# Side-chain changes in a minibinder against the LCA_0852 MPN domain

The target is the MPN domain of UPF0758 protein LCA_0852 from Latilactobacillus sakei subsp. sakei.

Target sequence: VVASSQMVGQRMIESLAGETQEQLLAVYLDVKNQIIQIKQLYLGTLNSSVAHPREVFKWAVQYSAAKFILVHNHPSGQLAPSTQDINFTKRIVNCGQLMGITCLDHLIIGSSQYLSLREEGYL

Starting minibinder sequence: MAKELIKKLMKLYEEIKDEGKDELIEDVLDVLNILLFQYPFKKDDEKKFEKMYDKAVDKYKSGKGRAELLKDLGELLRDVKEIIEKNQ

All structures and binding effects are computational predictions, with no experimental measurement behind them.

## Helix 2 and the amino terminus

Grafting M1Y, D30Q and F37Y onto the starting design, the first incumbent, is predicted to loosen its grip on the target. In the binder's terminal loop, Y1 keeps the contact with target M99 and adds a hydrogen bond to its backbone. On helix 2, Y37 retains target K58, reaches R54 and hydrogen bonds to E55. However, neutral Q30 merely rests against target R91, giving up the salt bridge and the C95 contact of D30, and binder D27 loses its hold on target N94. These losses may outweigh the gains, and the changes are dropped.

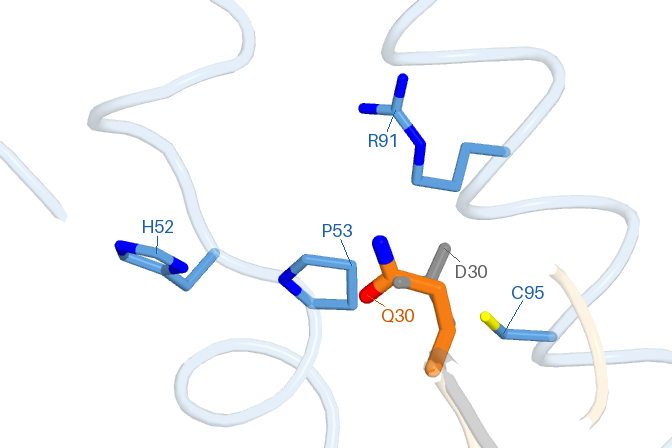
D30Q near target H52, P53, R91 and C95, with the old side chain in gray, the new one in orange and target residues in blue. Throughout, dashed lines are the polar contacts of just the one model drawn; the text goes by what most predictions agree on, which may be fewer bonds.

L24Y has essentially no effect on predicted binding. Neither leucine nor tyrosine at this helix 2 position makes lasting contact with the target, which probably explains the tolerance. Binder L5 loses contact with target M99 at no evident cost. The starting design is retained.

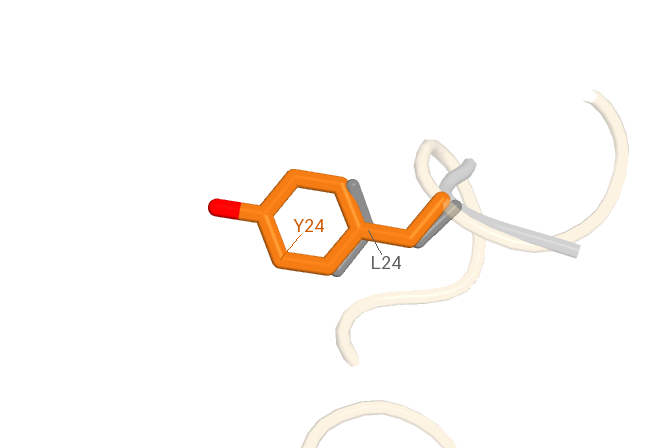
L24Y, with no target residue near enough to be drawn.

Predicted binding strength for the L5F, N33Q and F37Y variant seems lower than for the incumbent. In the incumbent, binder L5 on helix 1 lies against target M99, while N33 and F37 on helix 2 meet target H52 and K58, respectively. The variant cannot be placed reliably on the target, so contacts cannot show which change is responsible. None is kept.

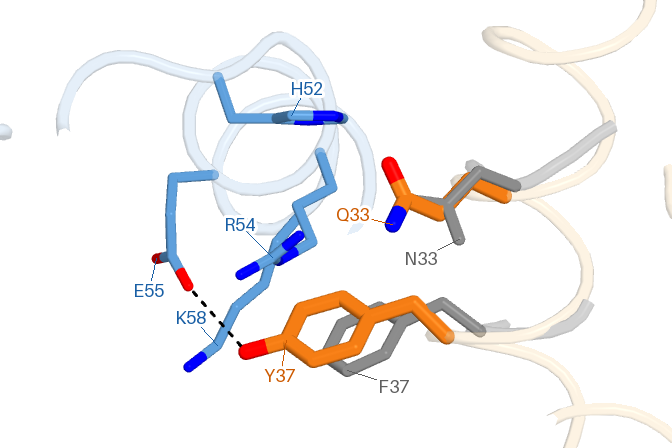
F37Y and N33Q near target H52, R54, E55 and K58.

## The acidic patch facing target R91 and N94

For E26R, D30G and N33S, all on helix 2, the model expects binding to fall sharply. Binder E26 and D30 both form salt bridges with target R91 in the incumbent, and N33 touches target H52. No dependable binding geometry emerges for the variant, which is discarded. Removing both acids and putting a positive charge beside an arginine plausibly contributes, and glycine may also destabilize the helix.

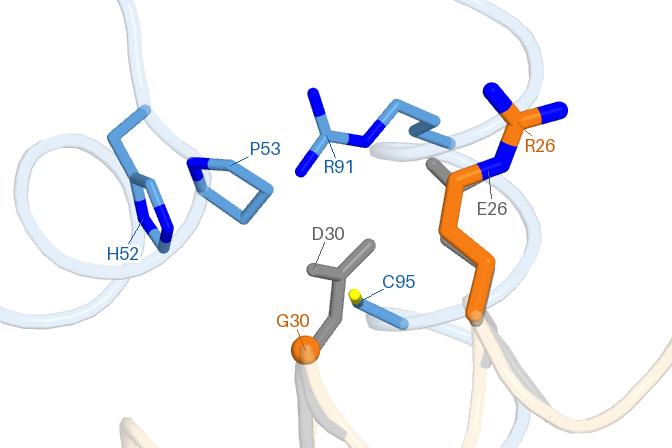
E26R and D30G, overlaid on the incumbent's pose, with target H52, P53, R91 and C95.

In the D27E variant, predicted recognition of the target is far poorer than in the incumbent. Binder D27 sits against target N94 and hydrogen bonds to it, whereas the variant's placement is uncertain. Glutamate keeps the charge and adds only a methylene group, which suggests that this site depends on the short reach of aspartate. D27 stays.

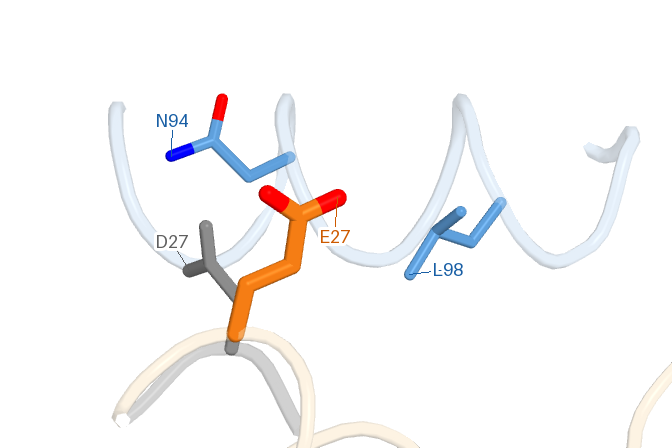
D27E beside target N94 and L98.

With E26K, D27Y and D30F, the computed affinity of the binder for the target falls steeply. The changes replace the acids that pair with target R91 and N94 with a lysine and bulky aromatic rings. The new contacts cannot be read with confidence, but a loss of polar complementarity is a likely cause. The starting design remains the incumbent.

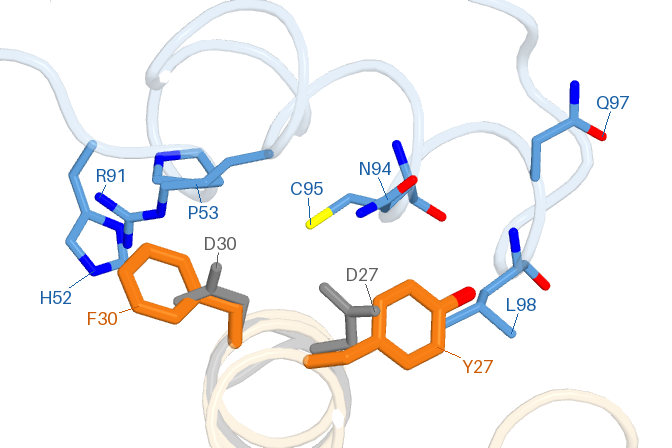
D30F and D27Y, overlaid on the incumbent's pose, with target residues including R91, N94, C95 and L98.

## The surfaces around target E55 and L98

Grafting F37Y alone onto the incumbent improves its predicted grip on the target. Binder F37 lies against target K58. Tyrosine preserves that contact, adds one with R54 and hydrogen bonds to E55. A ring tipped with a hydroxyl appears to suit this charged patch, since it can lie along the aliphatic parts of lysine and arginine while donating a hydrogen bond to a carboxylate. The earlier losses in variants containing F37Y therefore probably arise from the accompanying changes. F37Y is carried forward.

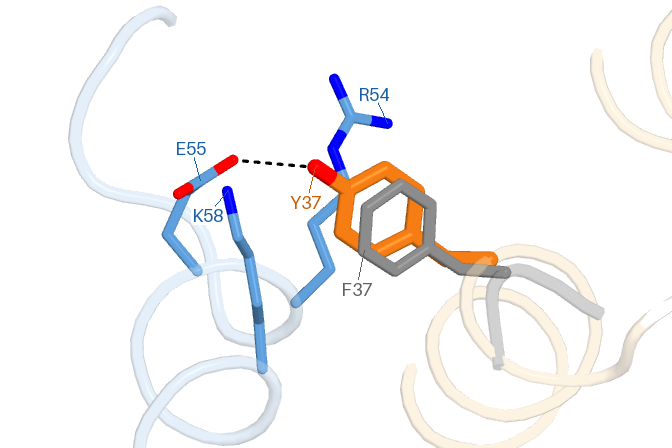
F37Y among target R54, E55 and K58.

L12W greatly weakens predicted binding. On binder helix 1, both leucine and tryptophan contact target L98, and elsewhere binder E26 stops resting against target R91. These contacts do little to explain so large a loss, although the indole may be too bulky for the site. L12 is retained.

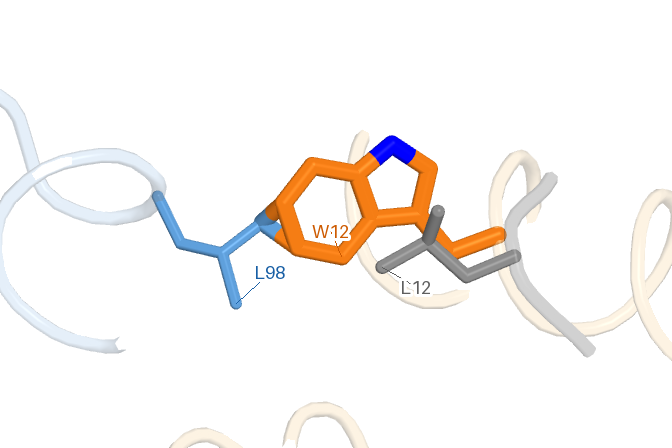
L12W beside target L98.

Modelled binding strength for the L5S, E26K and V31L variant seems far lower than for the incumbent. In the incumbent, binder L5 covers target M99, E26 pairs with target R91, and V31 on helix 2 fits against target C95 and L98. The variant has no trustworthy pose and is dropped. Lost hydrophobic surface, charge reversal and crowding could each contribute, but their effects are not separated here.

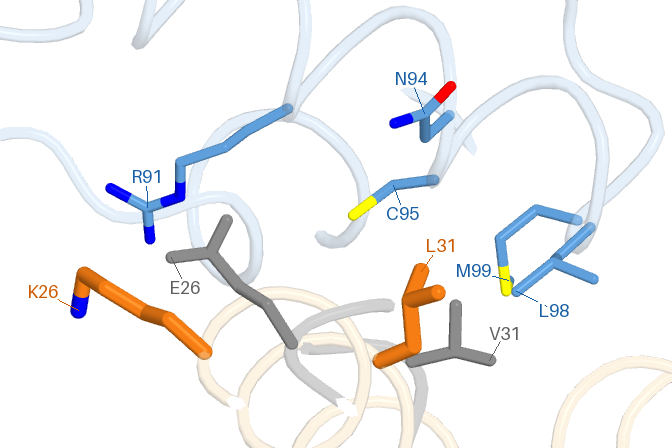
V31L and E26K near target R91, N94, C95, L98 and M99.

## The length of helix 2 and its neighboring helices

For L36I, the model expects binding to hold roughly steady. This helix 2 position has no persistent target contact with either side chain, and the exchange preserves size and hydrophobicity. The hydrogen bond from binder Q38 to the backbone of target F57 disappears without apparent penalty. The F37Y design remains the incumbent.

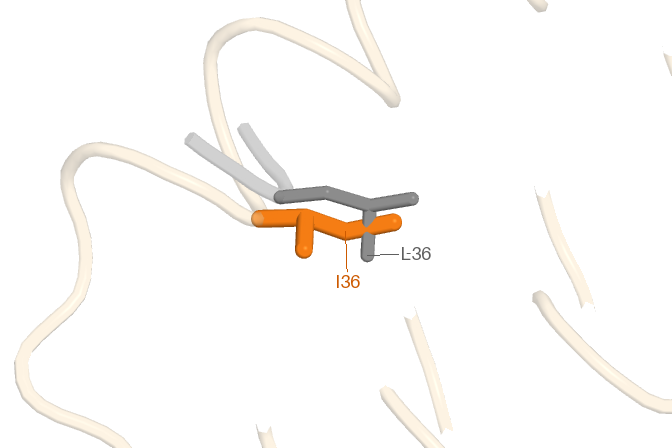
L36I, with no target residue within drawing distance.

In the I34V, Y37D and M52E variant, predicted recognition of the target is about equal to that of the incumbent. Binder I34 spans target P53, R54, F57, C95 and M99, whereas the smaller valine reaches only F57 and M99. Binder D37 touches target R54 but loses K58 and the hydrogen bond to E55, and Q38 again loses its backbone bond. Binder position 52, on helix 3, has no steady target contact before or after. The contacts do not explain why this thinner interface is tolerated, and the changes are not adopted.

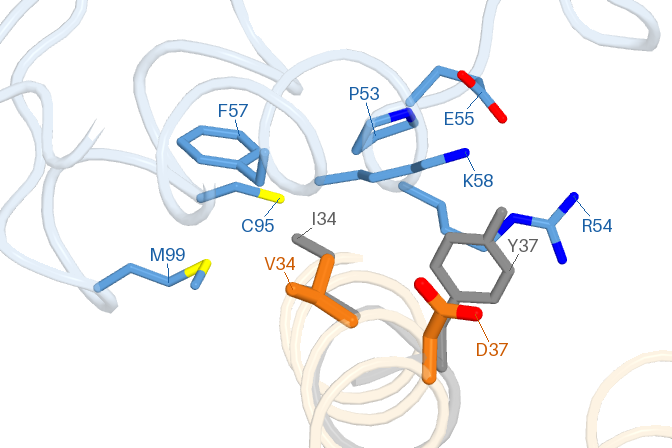
I34V and Y37D with target P53, R54, E55, F57, K58, C95 and M99.

With L5Y, D27N and Q38R, the predicted affinity of the binder falls markedly. Binder Y5 still meets target M99, and R38 still meets target V61, though without the hydrogen bond to F57. Binder N27 only grazes target N94 and L98, lacking the hydrogen bond made by aspartate, and I34 loses target R54. Given the D27E result, position 27 is a reasonable suspect, but its effect is not isolated. The incumbent stands.

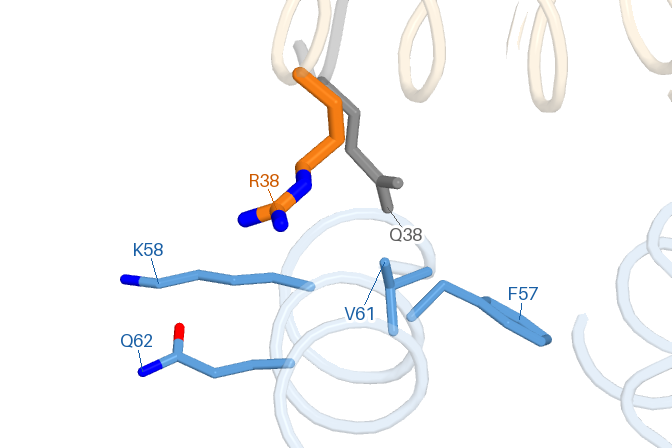
Q38R near target F57, K58, V61 and Q62.

Grafting E26K onto the incumbent leaves its modelled grip on the target about unchanged. The salt bridge to target R91 gives way to a contact between like charges, while binder D30 settles against that arginine. The acid at position 26 thus appears dispensable, perhaps because D30 still supplies a countercharge. By itself, E26K is unlikely to account for the earlier losses in variants containing it. The change is not carried forward.

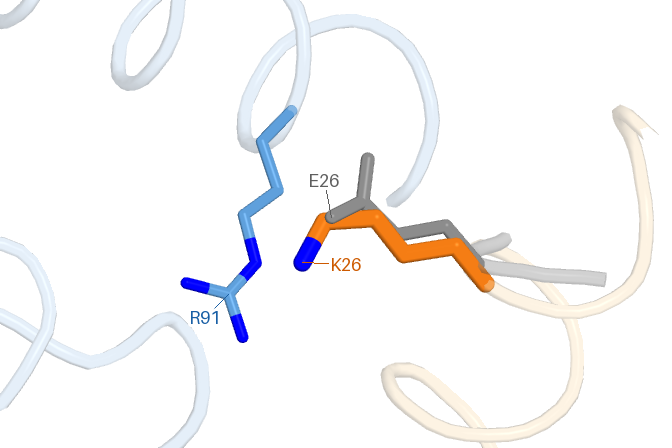
E26K beside target R91.

V31I is predicted to weaken binding severely. Isoleucine keeps the contacts of valine with target C95 and L98 and also reaches M99, but binder K8 loses its hydrogen bond to the backbone of target L98. The extra bulk may shift a closely fitted part of the interface, a reading consistent with the earlier variant containing V31L. An added contact need not be an improvement, and V31 stays.

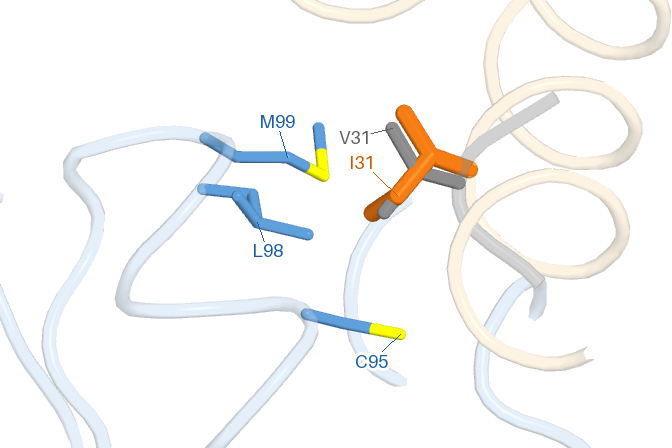
V31I against target C95, L98 and M99.

Computed binding strength for the N33V variant seems much lower than for the incumbent. Binder N33 touches target H52, whereas valine meets R54. Binder I34 loses target C95 and Q38 loses its backbone bond, although D30 and V31 gain contacts with target R91 and M99, respectively. A branched, nonpolar side chain here may alter how helix 2 is seated. N33 is retained.

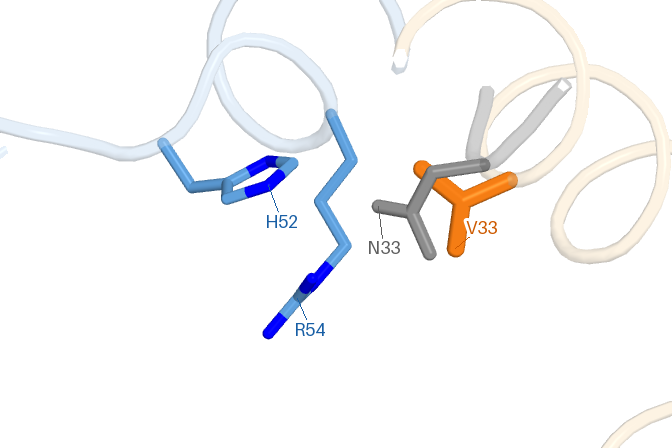
N33V near target H52 and R54.

For Q38I, the model expects binding to rise substantially. Binder Q38 touches target V61 and hydrogen bonds to the backbone of F57. Isoleucine instead lies against target K58, and the neighboring binder Y37 gains close contact with target E55. Nonpolar packing along the lysine chain, together with a better seated tyrosine, plausibly outweighs a hydrogen bond that already appeared expendable in the L36I variant. Q38I joins F37Y in the incumbent.

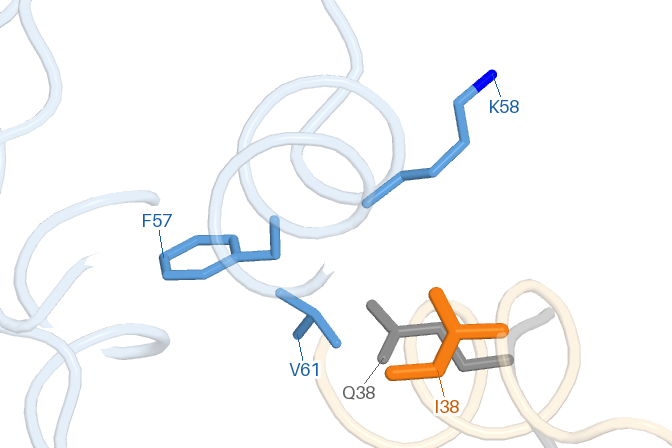
Q38I near target F57, K58 and V61.

In the E26Q, L36I and V57A variant, predicted recognition of the target is improved over the incumbent. Binder E26 by now only brushes target R91, and neutral Q26 rests against it more fully. Binder positions 36, on helix 2, and 57, on helix 3, make no sustained target contact before or after, while K8 loses some contact with target L98. Only the glutamine meets the target directly, but the other changes could act through the binder's fold, so the gain belongs to the set. All three are carried forward.

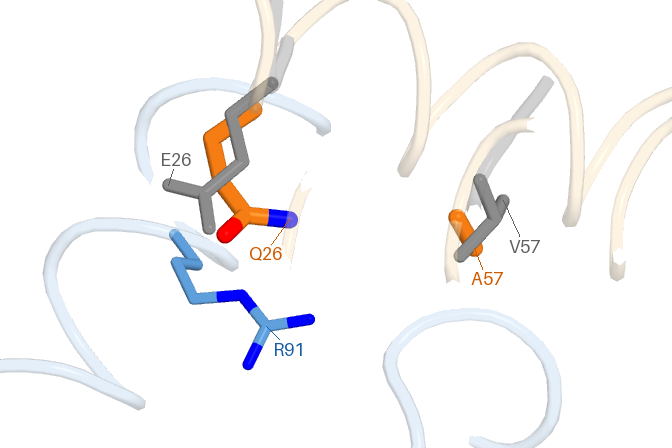
E26Q and V57A, with target R91.

With Q26S, D27N and I38W, the expected affinity of the binder for the target falls a long way. The short binder S26 loses target R91, although D30 gains contact there. Binder N27 again only skims target N94 and L98, and W38 meets target V61 in place of K58. The missing hydrogen bond to N94 recalls the other D27N variant, but any of the three changes could contribute. None is kept.

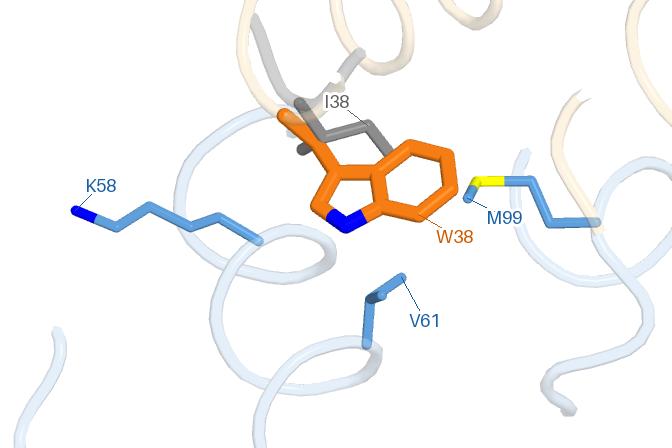
I38W near target K58, V61 and M99.

## The complete interface

The best design overall carries E26Q, L36I, F37Y, Q38I and V57A. It is predicted to bind far better than the starting design, and its interface is modelled with confidence.

Final minibinder sequence: MAKELIKKLMKLYEEIKDEGKDELIQDVLDVLNILIYIYPFKKDDEKKFEKMYDKAADKYKSGKGRAELLKDLGELLRDVKEIIEKNQ

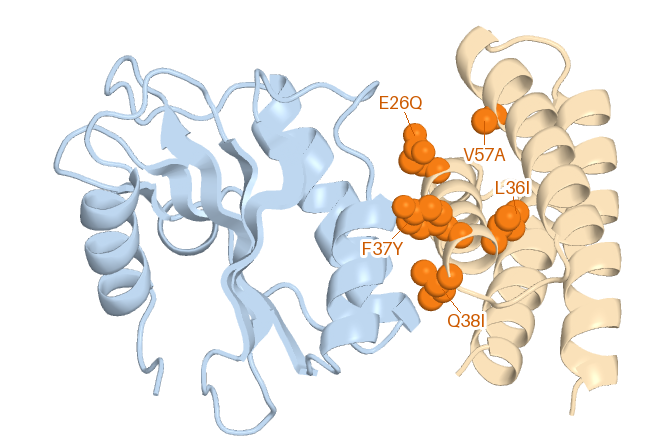
The final complex, with the target in pale blue, the binder in pale orange and side chains that differ from the start as orange spheres.

The predictions favor a binder helix with a closely fitted hydrophobic center and specific polar contacts on either side. In the center, binder V31 meets target C95 and L98, and I34 spans target P53, R54, F57, C95 and M99. From helix 1, binder L5 and L12 cover the target's L98 and M99 patch, while K8 hydrogen bonds to the L98 backbone.

On one side, the favored residues are aspartates at binder positions 27 and 30, for the hydrogen bond to target N94 and the salt bridge to target R91. Position 26 need not be acidic. On the other side lie the individually established predicted gains: tyrosine at 37, hydrogen bonded to target E55, and especially isoleucine at 38, against target K58. Binder E50 on helix 3 also forms a salt bridge with target R54. Positions 34 and 37 show some latitude, tolerating valine and aspartate in one combination.

The predictions disfavor extra bulk at binder positions 12 and 31, valine in place of N33, and every tested variant that replaces D27 or D30, although D30 is never changed alone. Even changes as conservative as D27E and V31I carry large predicted penalties, so side-chain size appears to matter here alongside chemical class.